Student: The target is a bacterial protein, soluble cytochrome O, with this sequence: MLSQKTIDIVKATVPVLKERGEDITKVFYKNMLGENPDIRAMFDPEKQKDGSQPKALAMTVLAAAQNIENLAVLAPAVQKIGKVHVDLNVKPEHYPIVGKYLLGAIKEVLGDMATDDIINAWAEAYGVIADIFIGVEADMYAKRANN

The starting design is a 75-residue minibinder: QLPYSKEQIRVSFVMYYFSSGLYDPNKKINIETFRKLLKEFVEDFYDDDDDFDLSDFFSEEEVQDMYDELMELVQ

This is the structural model for those sequences.
């Protein structure tokens, strides 16, 4: 359950995400894939080169931020995206790595604007969202194994 | 009956469009393609008999509004 402080801060960052979201996600992919070749193998290099993958993540982050007070609104998306992740063999241990590079990218792109309060709020928000995906994906993995 | 509300579908389809590999920055979809993709998205959640009709859940005006909103995001 998200704190009200985190909800308020995430909502306040929506205009910045609309403006700088793709800058953040480009930095995120550059750093994460450059430093983690096993994760890199899971991604389509053409979608990185044409800008579609960073734009896709930026839109996803924006949708989460805009709906942070009621993440249940994203349940259909979580089901569909979770299936894509399961088909790609995304594992729970990948989520902390993604979180590290996402927060690092926010800090790098926003510079002085990225106060401790902003970083801590996004760390909490990411953790809640990651736990939702982990739970849905664990259920999908369990169903696949039992067939 | 659809297990998700119209608002859940509306918000989630946009997120899904971008994150599922459907988005192509070099090729904009038309409304007919949008309607087909939305129908496929919605009907996959429908566990009942196969007589699904998107117009039972979204009016043509609502589909047009959703399409216009998506096209604003992709520009």
């Amino acid at each position: 359950m998200l704190s009200q402080k985190t909800i308020d801060i995430v909502k306040a960052t929506v205009p910045v995400l609309k403006e700088r979201g793709e800058d953040i996600t480009k930095v995120f992919y550059k750093n994460m894939l450059g430093e983690n070749p096993d994760i890199r193998a899971m991604f389509d290099p053409e979608k990185q080169k044409d800008g579609s993958q960073p734009k896709a993540l930026a839109m996803t982050v924006l949708a989460a931020a805009q709906n942070i007070e009621n993440l249940a609104v994203l349940a259909p998306a979580v089901q569909k995206i979770g299936k894509v992740h399961v088909d790609l063999n995304v594992k729970p241990e990948h989520y902390p790595i993604v979180g590290k590079y996402l927060l690092g990218a926010i800090k790098e792109v926003l510079g002085d604007m990225a106060t401790d309060d902003i970083i801590n709020a996004w760390a909490e928000a990411y953790g809640v969202i990651a736990d939702i995906f982990i739970g849905v994906e664990a259920d999908m993995y369990a169903k696949r194994a039992n067939n | 009956q659809l297990p998700y509300s119209k608002e859940q579908i509306r918000v989630s389809f946009v997120m899904y469009y971008f994150s599922s590999g459907l988005y192509d920055p070099n090729k904009k979809i038309n409304i007919e393609t949008f309607r087909k993709l939305l129908k496929e998205f919605v009907e996959d959640f429908y566990d009942d008999d196969d007589d699904f009709d998107l117009s039972d859940f979204f009016s043509e005006e609502e589909v047009q509004d959703m399409y216009d909103e998506l096209m604003e995001l992709v520009q």

How does it sit on the target?

Tutor: Every structure and outcome here comes from computation, not from measurement. The binder lays its first helix across a helical face of the target. Binder Met15 rests among target Thr60, Leu74, Ala77 and Ile81, Phe18 lies against Lys55, Ala56 and Met59, and Ser12 hydrogen-bonds to the backbone of Val73 and Ala77. From the binder's second helix, Phe41 and Phe45 cover target Pro76 and Lys80, while Asp44 forms a salt bridge with that lysine. The loop between these helices reaches target Ser52 and Lys55. This design is our reference until a candidate beats it.

Student: What does E7L do, in the first helix?

Tutor: It is predicted to be harmless, with no gain, so the reference stays. Glutamate only grazes target Val73, whereas leucine settles against it, and binder Phe41 picks up a backbone hydrogen bond to target Lys80. Leucine is a natural neighbour for valine, but the extra contact brings no evident benefit.

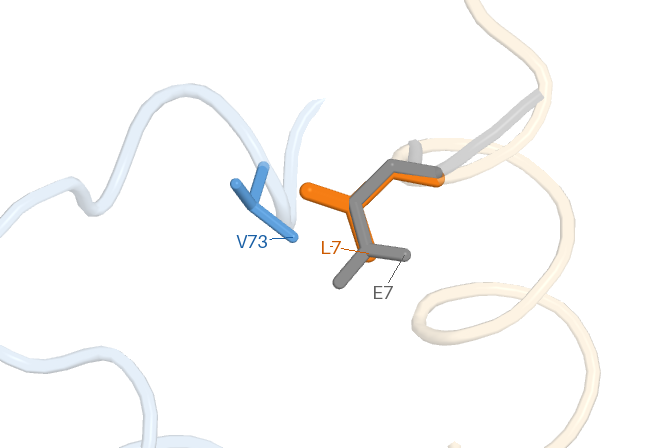
E7L beside target Val73, with the old side chain in gray, the new one in orange and target residues in blue. Here and below, any dashes link polar atoms that lie close in one sampled model; only those that persist from model to model count as bonds in the text.

Student: How about V11I/E40D?

Tutor: That candidate comes out level, and we keep the reference. In the first helix, the larger Ile11 retains valine's contact with target Val73 and also reaches Asn67. Position 40, in the second helix, only skims target Lys80 with either acid. Binder Phe18, meanwhile, loses touch with target Lys55.

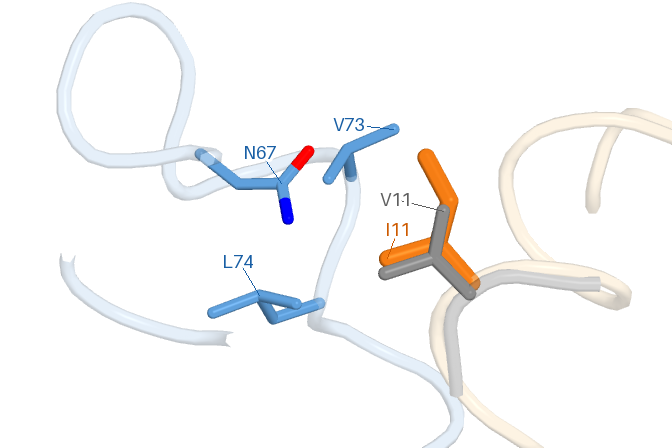
V11I with target Asn67, Val73 and Leu74.

Student: And F45H, in the second helix?

Tutor: It is predicted to be harmful. Histidine meets the same target residues as phenylalanine, Pro76 and Lys80, so the contacts alone don't explain it. A smaller, more polar ring may be a poorer cover for proline and the hydrocarbon stem of lysine.

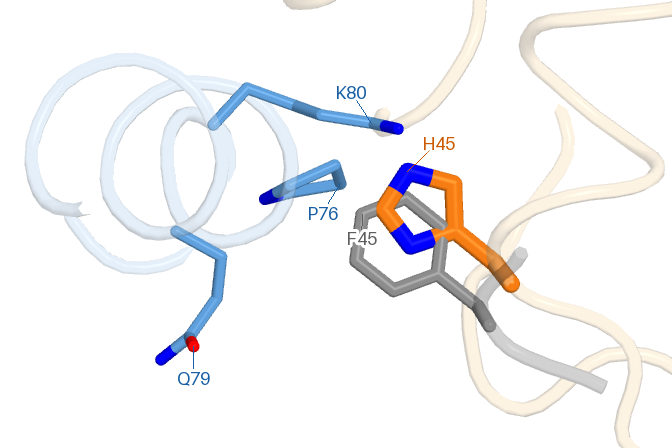
F45H with target Pro76, Gln79 and Lys80.

Student: What happens with Q8A/S19G?

Tutor: This pair comes out ahead in the prediction and becomes the reference. Both mutations shorten side chains in the first helix. Ala8 gives up glutamine's hydrogen bond to the backbone of target Ala72 but still touches Val73 and Pro76. Ser19 rested on target Ile81, while Gly19 only brushes Ile81 and Thr60. Binder Phe18 loses its contact with target Lys55. Less bulk may let the helix seat more comfortably, though neither mutation can be credited alone.

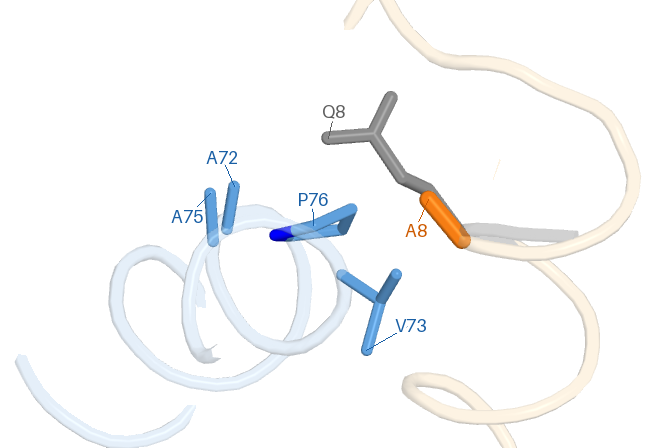
Q8A with target Ala72, Val73, Ala75 and Pro76.

Student: What about V74I, in the binder's third helix?

Tutor: The prediction is essentially unchanged, so valine stays. Binder Val74 hardly reaches target Lys55, and Ile74 makes a backbone hydrogen bond to it. That bond uses atoms both residues have, so it probably reflects a small shift of the chain.

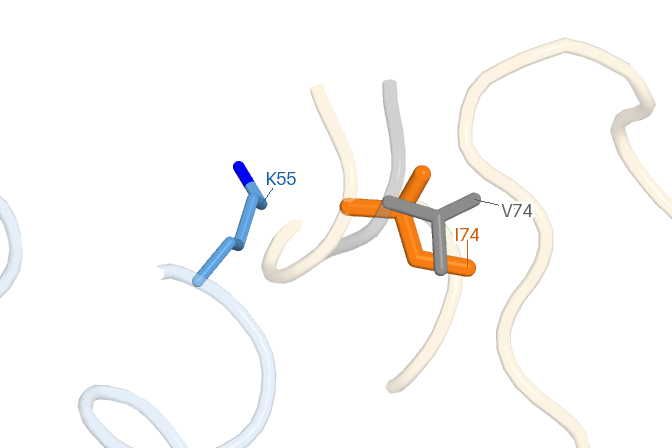
V74I near target Lys55.

Student: How does F41W fare?

Tutor: It comes out behind. Tryptophan keeps phenylalanine's contacts with target Pro76 and Lys80, and binder Phe18 regains Lys55. However, binder Ile9 leaves Pro76, and Ser12 loses its hydrogen bonds to the backbone of target Val73 and Ala77. The larger ring on the second helix seems to nudge the first helix out of place.

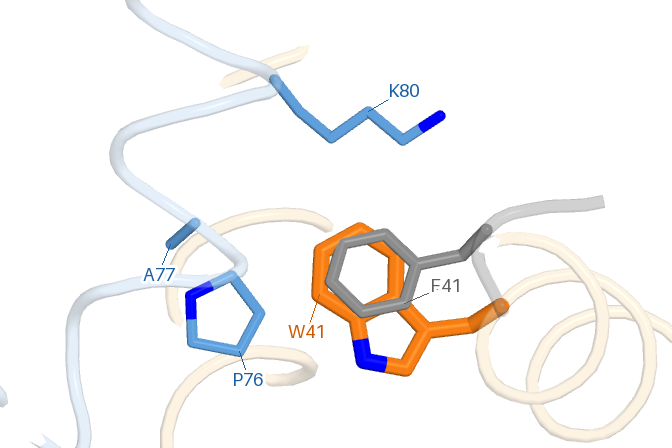
F41W with target Pro76, Ala77 and Lys80.

Student: What comes of A8Q/D44E?

Tutor: The combination is predicted to be harmful. Gln8 restores the hydrogen bond to the backbone of target Ala72 and still touches Val73 and Pro76. Glu44, like the shorter aspartate, lies against target Lys80 and forms the salt bridge. The contacts give no clear reason for the decline, and either mutation could be responsible. An added hydrogen bond is no guarantee of a better design.

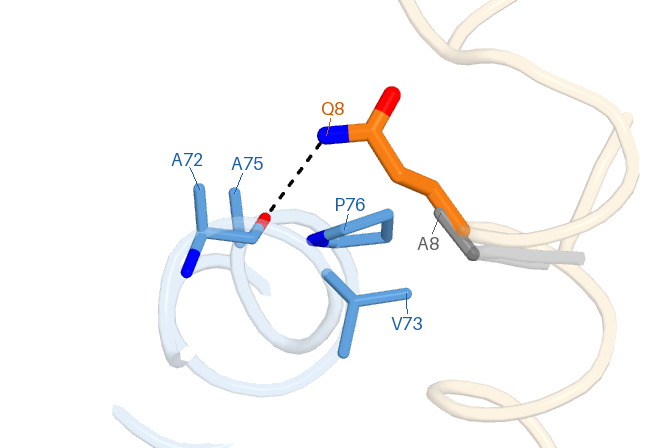
A8Q with target Ala72, Val73, Ala75 and Pro76.

Student: And G21P/Y23E, in the loop after the first helix?

Tutor: That candidate also falls behind in the prediction. Binder Gly21 had a backbone hydrogen bond to target Lys47, and Tyr23 lay against Ser52 and Lys55. Neither replacement holds a steady contact, and binder Met15 loses target Ile81 too. Proline restricts the backbone and glutamate lacks tyrosine's broad ring, so either could unsettle this loop.

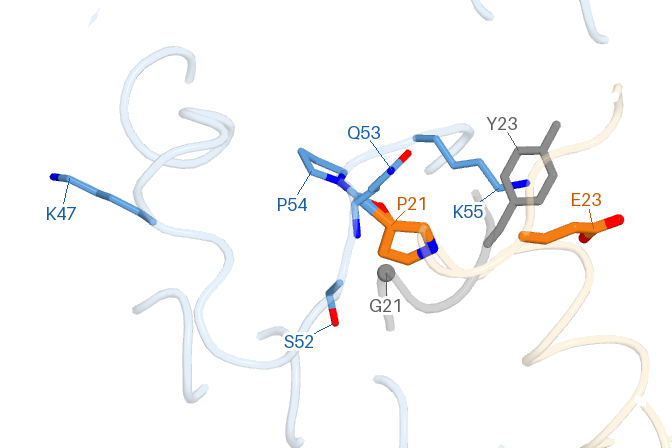
G21P/Y23E with target Lys47, Ser52, Gln53, Pro54 and Lys55.

Student: What does A8S do?

Tutor: It is predicted to be harmful. Serine keeps target Val73 but gives up Pro76, and it hydrogen-bonds to Asn67 through both its side chain and its backbone. The pose shifts as well: binder Tyr4 moves from target Ala75 and Pro76 to Asn70, Ala72 and Val73, and Ile9 comes off Pro76. I infer that being small isn't enough here, since a polar group can draw the helix toward a different partner.

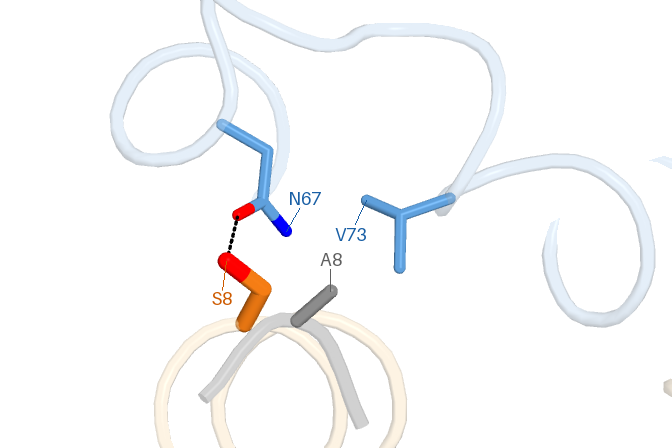
A8S with target Asn67 and Val73, the old binder overlaid on the new pose.

Student: How about A8K/Y16K?

Tutor: It comes out far behind, and the prediction no longer places the binder with any confidence. In the reference, Ala8 sits against target Val73 and Pro76, and Tyr16 against Lys80. One new lysine would bring charge to a nonpolar patch, and the other would face a like charge. Both are plausible problems, but we can't separate them or trust any new contacts.

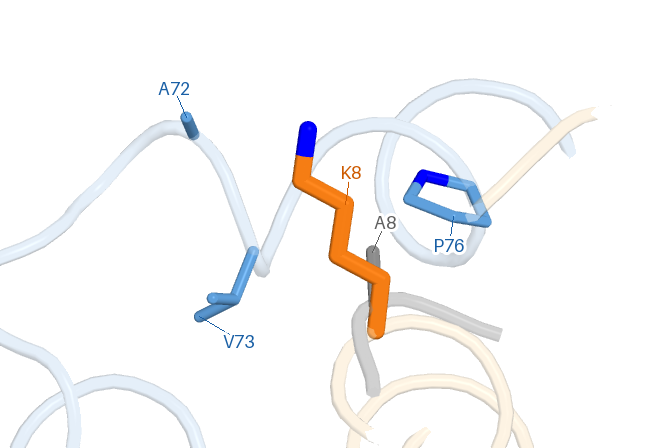
A8K with target Ala72, Val73 and Pro76.

Student: What about P25A, in the loop after the first helix?

Tutor: It is predicted to be helpful, and this candidate takes over as the reference. Alanine keeps proline's contact with target Ser52 and adds a backbone hydrogen bond to it. Binder Asn26 now hydrogen-bonds to target Asp50, and the backbone of Gly19 to Thr60. Replacing proline frees a backbone NH and relaxes the chain, which probably lets the loop follow this polar edge more closely.

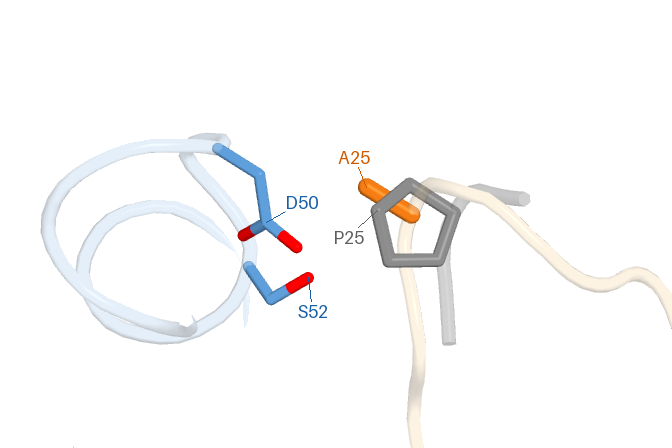
P25A with target Asp50 and Ser52.

Student: And S20G, at the end of the first helix?

Tutor: This one comes out ahead, so the reference now carries it too. Serine and glycine both make only glancing contact with target Ile81 and Val84, and binder Asp44 stops pressing against Lys80 while keeping its salt bridge. Those contacts don't account for the gain. Glycine may ease the turn out of the helix, or avoid placing a hydroxyl near nonpolar side chains.

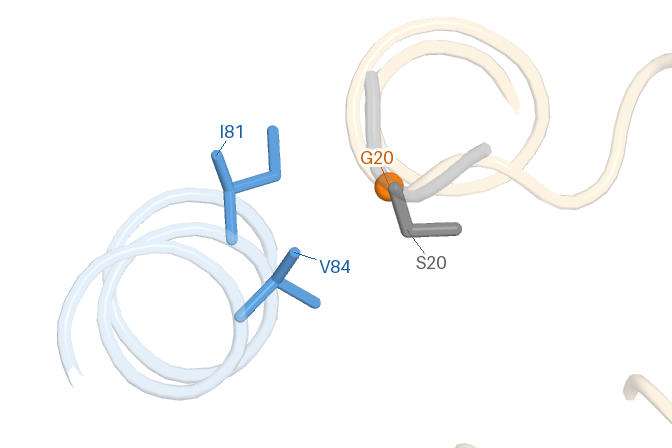
S20G near target Ile81 and Val84.

Student: What happens with Y23Q?

Tutor: The prediction marks it as harmful. Tyrosine spans target Ser52, Lys55 and Ala56, whereas glutamine finds no lasting contact. The hydrogen bonds from binder Ala25 to target Ser52 and from Asn26 to Asp50 disappear, as does the contact of Phe45 with Gln79. Glutamate also failed to engage from this position, and this single mutation suggests that the ring holds the surrounding loop in place.

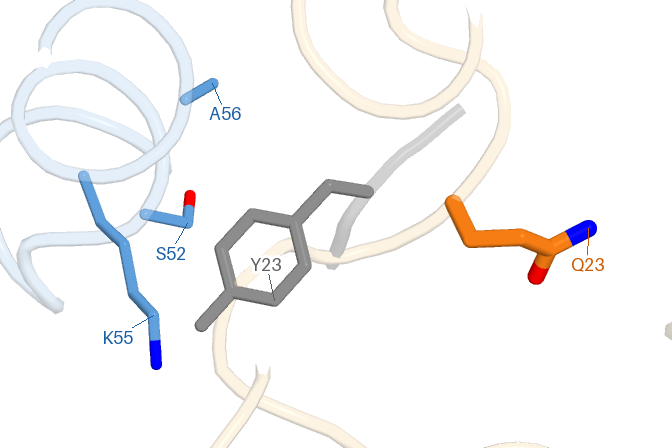
Y23Q with target Ser52, Lys55 and Ala56.

Student: How does V63I fare, in the third helix?

Tutor: It is predicted to be harmless, and the reference stands. Neither valine nor isoleucine has a steady contact with the target, so it makes sense that an extra methylene group changes little.

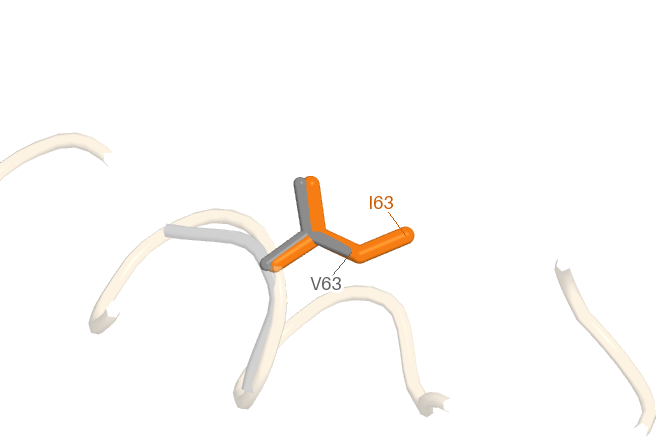
V63I, with no target residue close enough to draw.

Student: What does D24Y do, in the loop beside binder Tyr23?

Tutor: It comes out far behind in the prediction. Binder Asp24 sits near target Asp50, and tyrosine removes that pairing of like charges, but it makes no stable contact of its own. The pose shifts: binder Ile9 loses target Pro76, Met15 loses Ile81 and Phe18 loses Ala56, although Tyr16 gains Ile81 and Asp44 leans on Lys80 again. Aspartate often shapes turns by bonding to nearby backbone, and such a role might outweigh the repulsion here.

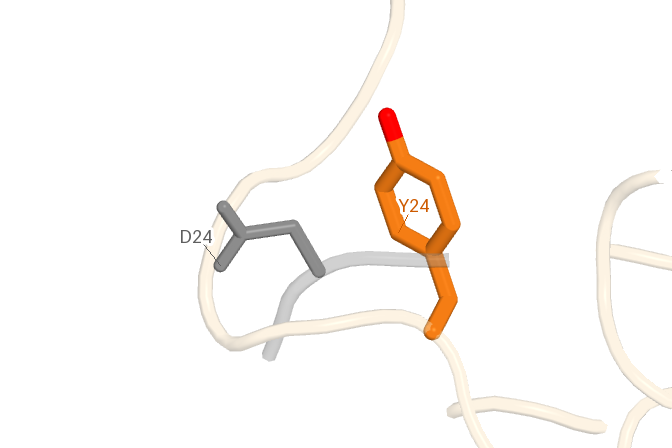
D24Y, with the old binder overlaid on the new pose and no target residue near enough to draw.

Student: And D51E?

Tutor: It comes out even, so we keep aspartate. This binder loop position has no steady target contact with either acid, and the charge is preserved. Binder Ile9 slips off target Pro76, apparently at little cost.

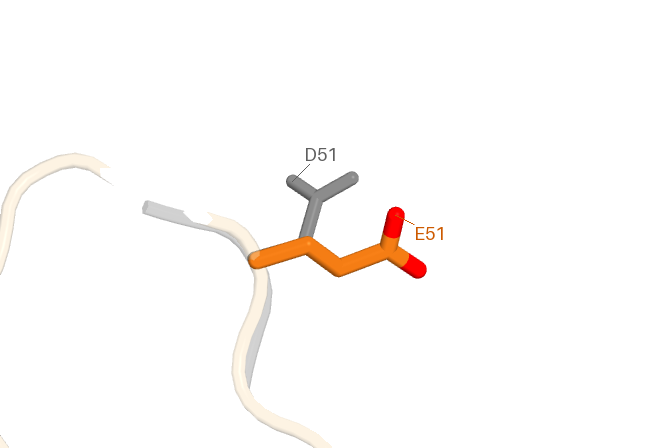
D51E, with no target residue close enough to draw.

Student: What about Q75Y, at the binder's C-terminus?

Tutor: It is predicted to be harmful. In the reference, the backbones of binder Val74 and Gln75 both hydrogen-bond to target Lys55. With tyrosine, those bonds vanish and the ring finds no steady partner. Its bulk may turn the end of the chain away from the lysine.

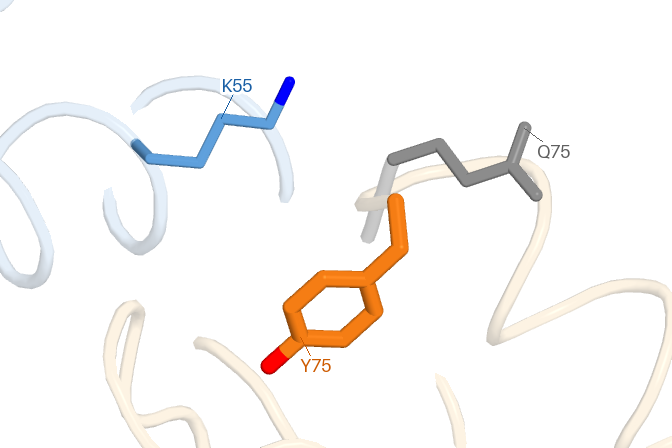
Q75Y near target Lys55.

Student: How about I9M/V74I?

Tutor: Together they are predicted to be harmless, without improving on the reference. In the first helix, Met9 rests on target Pro76 as isoleucine does, and Ile74 keeps valine's backbone hydrogen bond to Lys55. Both swaps preserve nonpolar character, which seems to be enough.

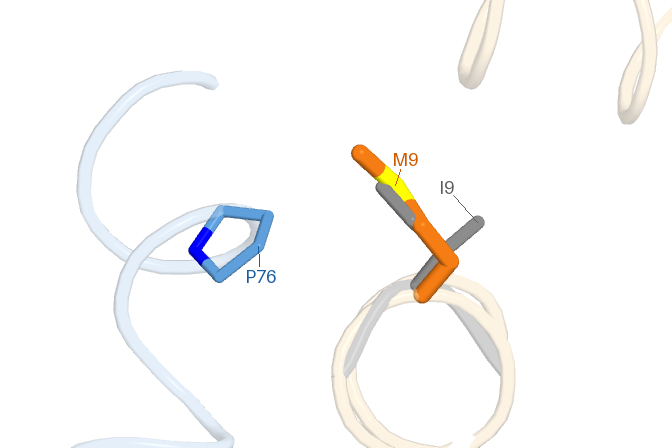
I9M beside target Pro76.

Student: Which design is best overall?

Tutor: The reference carrying Q8A/S19G/S20G/P25A. It comes out far ahead of the start, with a confidently predicted interface. Its sequence is: QLPYSKEAIRVSFVMYYFGGGLYDANKKINIETFRKLLKEFVEDFYDDDDDFDLSDFFSEEEVQDMYDELMELVQ

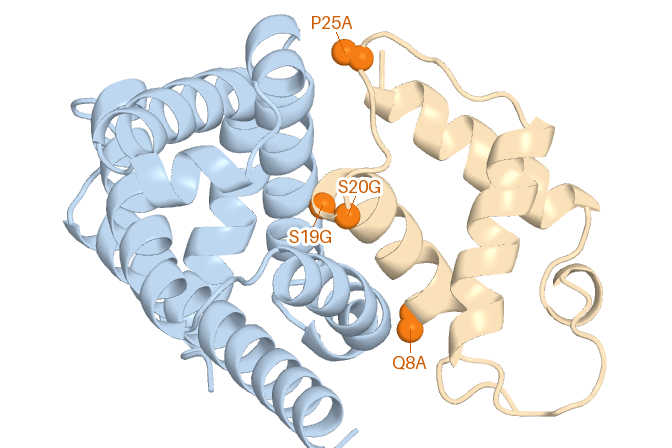
The final complex, with the target in pale blue, the binder in pale orange and side chains that differ from the start as orange spheres.

Student: So what does this target want from a binder?

Tutor: The predictions favor a helix lying close along the target's largely nonpolar patch. Binder Met15 reaches Thr60, Ala63, Leu74, Ala77 and Ile81, Phe18 covers Ala56 and Met59, and Ser12 bonds to the target backbone, though none of these three was varied. Around them, the favored design has alanine at position 8 and glycines at 19 and 20, with only Gly20 showing its benefit as a lone mutation.

Near target Pro76 and Lys80, the predictions prefer phenylalanine at binder positions 41 and 45, accompanied by Tyr16 and the Asp44 salt bridge. At the polar edge formed by target Lys47, Asp50, Ser52 and Lys55, they favor a loop with Gly21, a ring at 23, aspartate at 24 and alanine in place of proline at 25, plus a C-terminus whose backbone can reach Lys55.

They argue against polar or charged residues at 8, a bulkier ring at 41, a more polar one at 45, removing the ring at 23, and putting tyrosine at 24 or 75. Conservative swaps at the margins change little. Above all, they favor side chains that leave their neighbours well seated, since a new hydrogen bond or a relieved repulsion can still come with a worse predicted fit.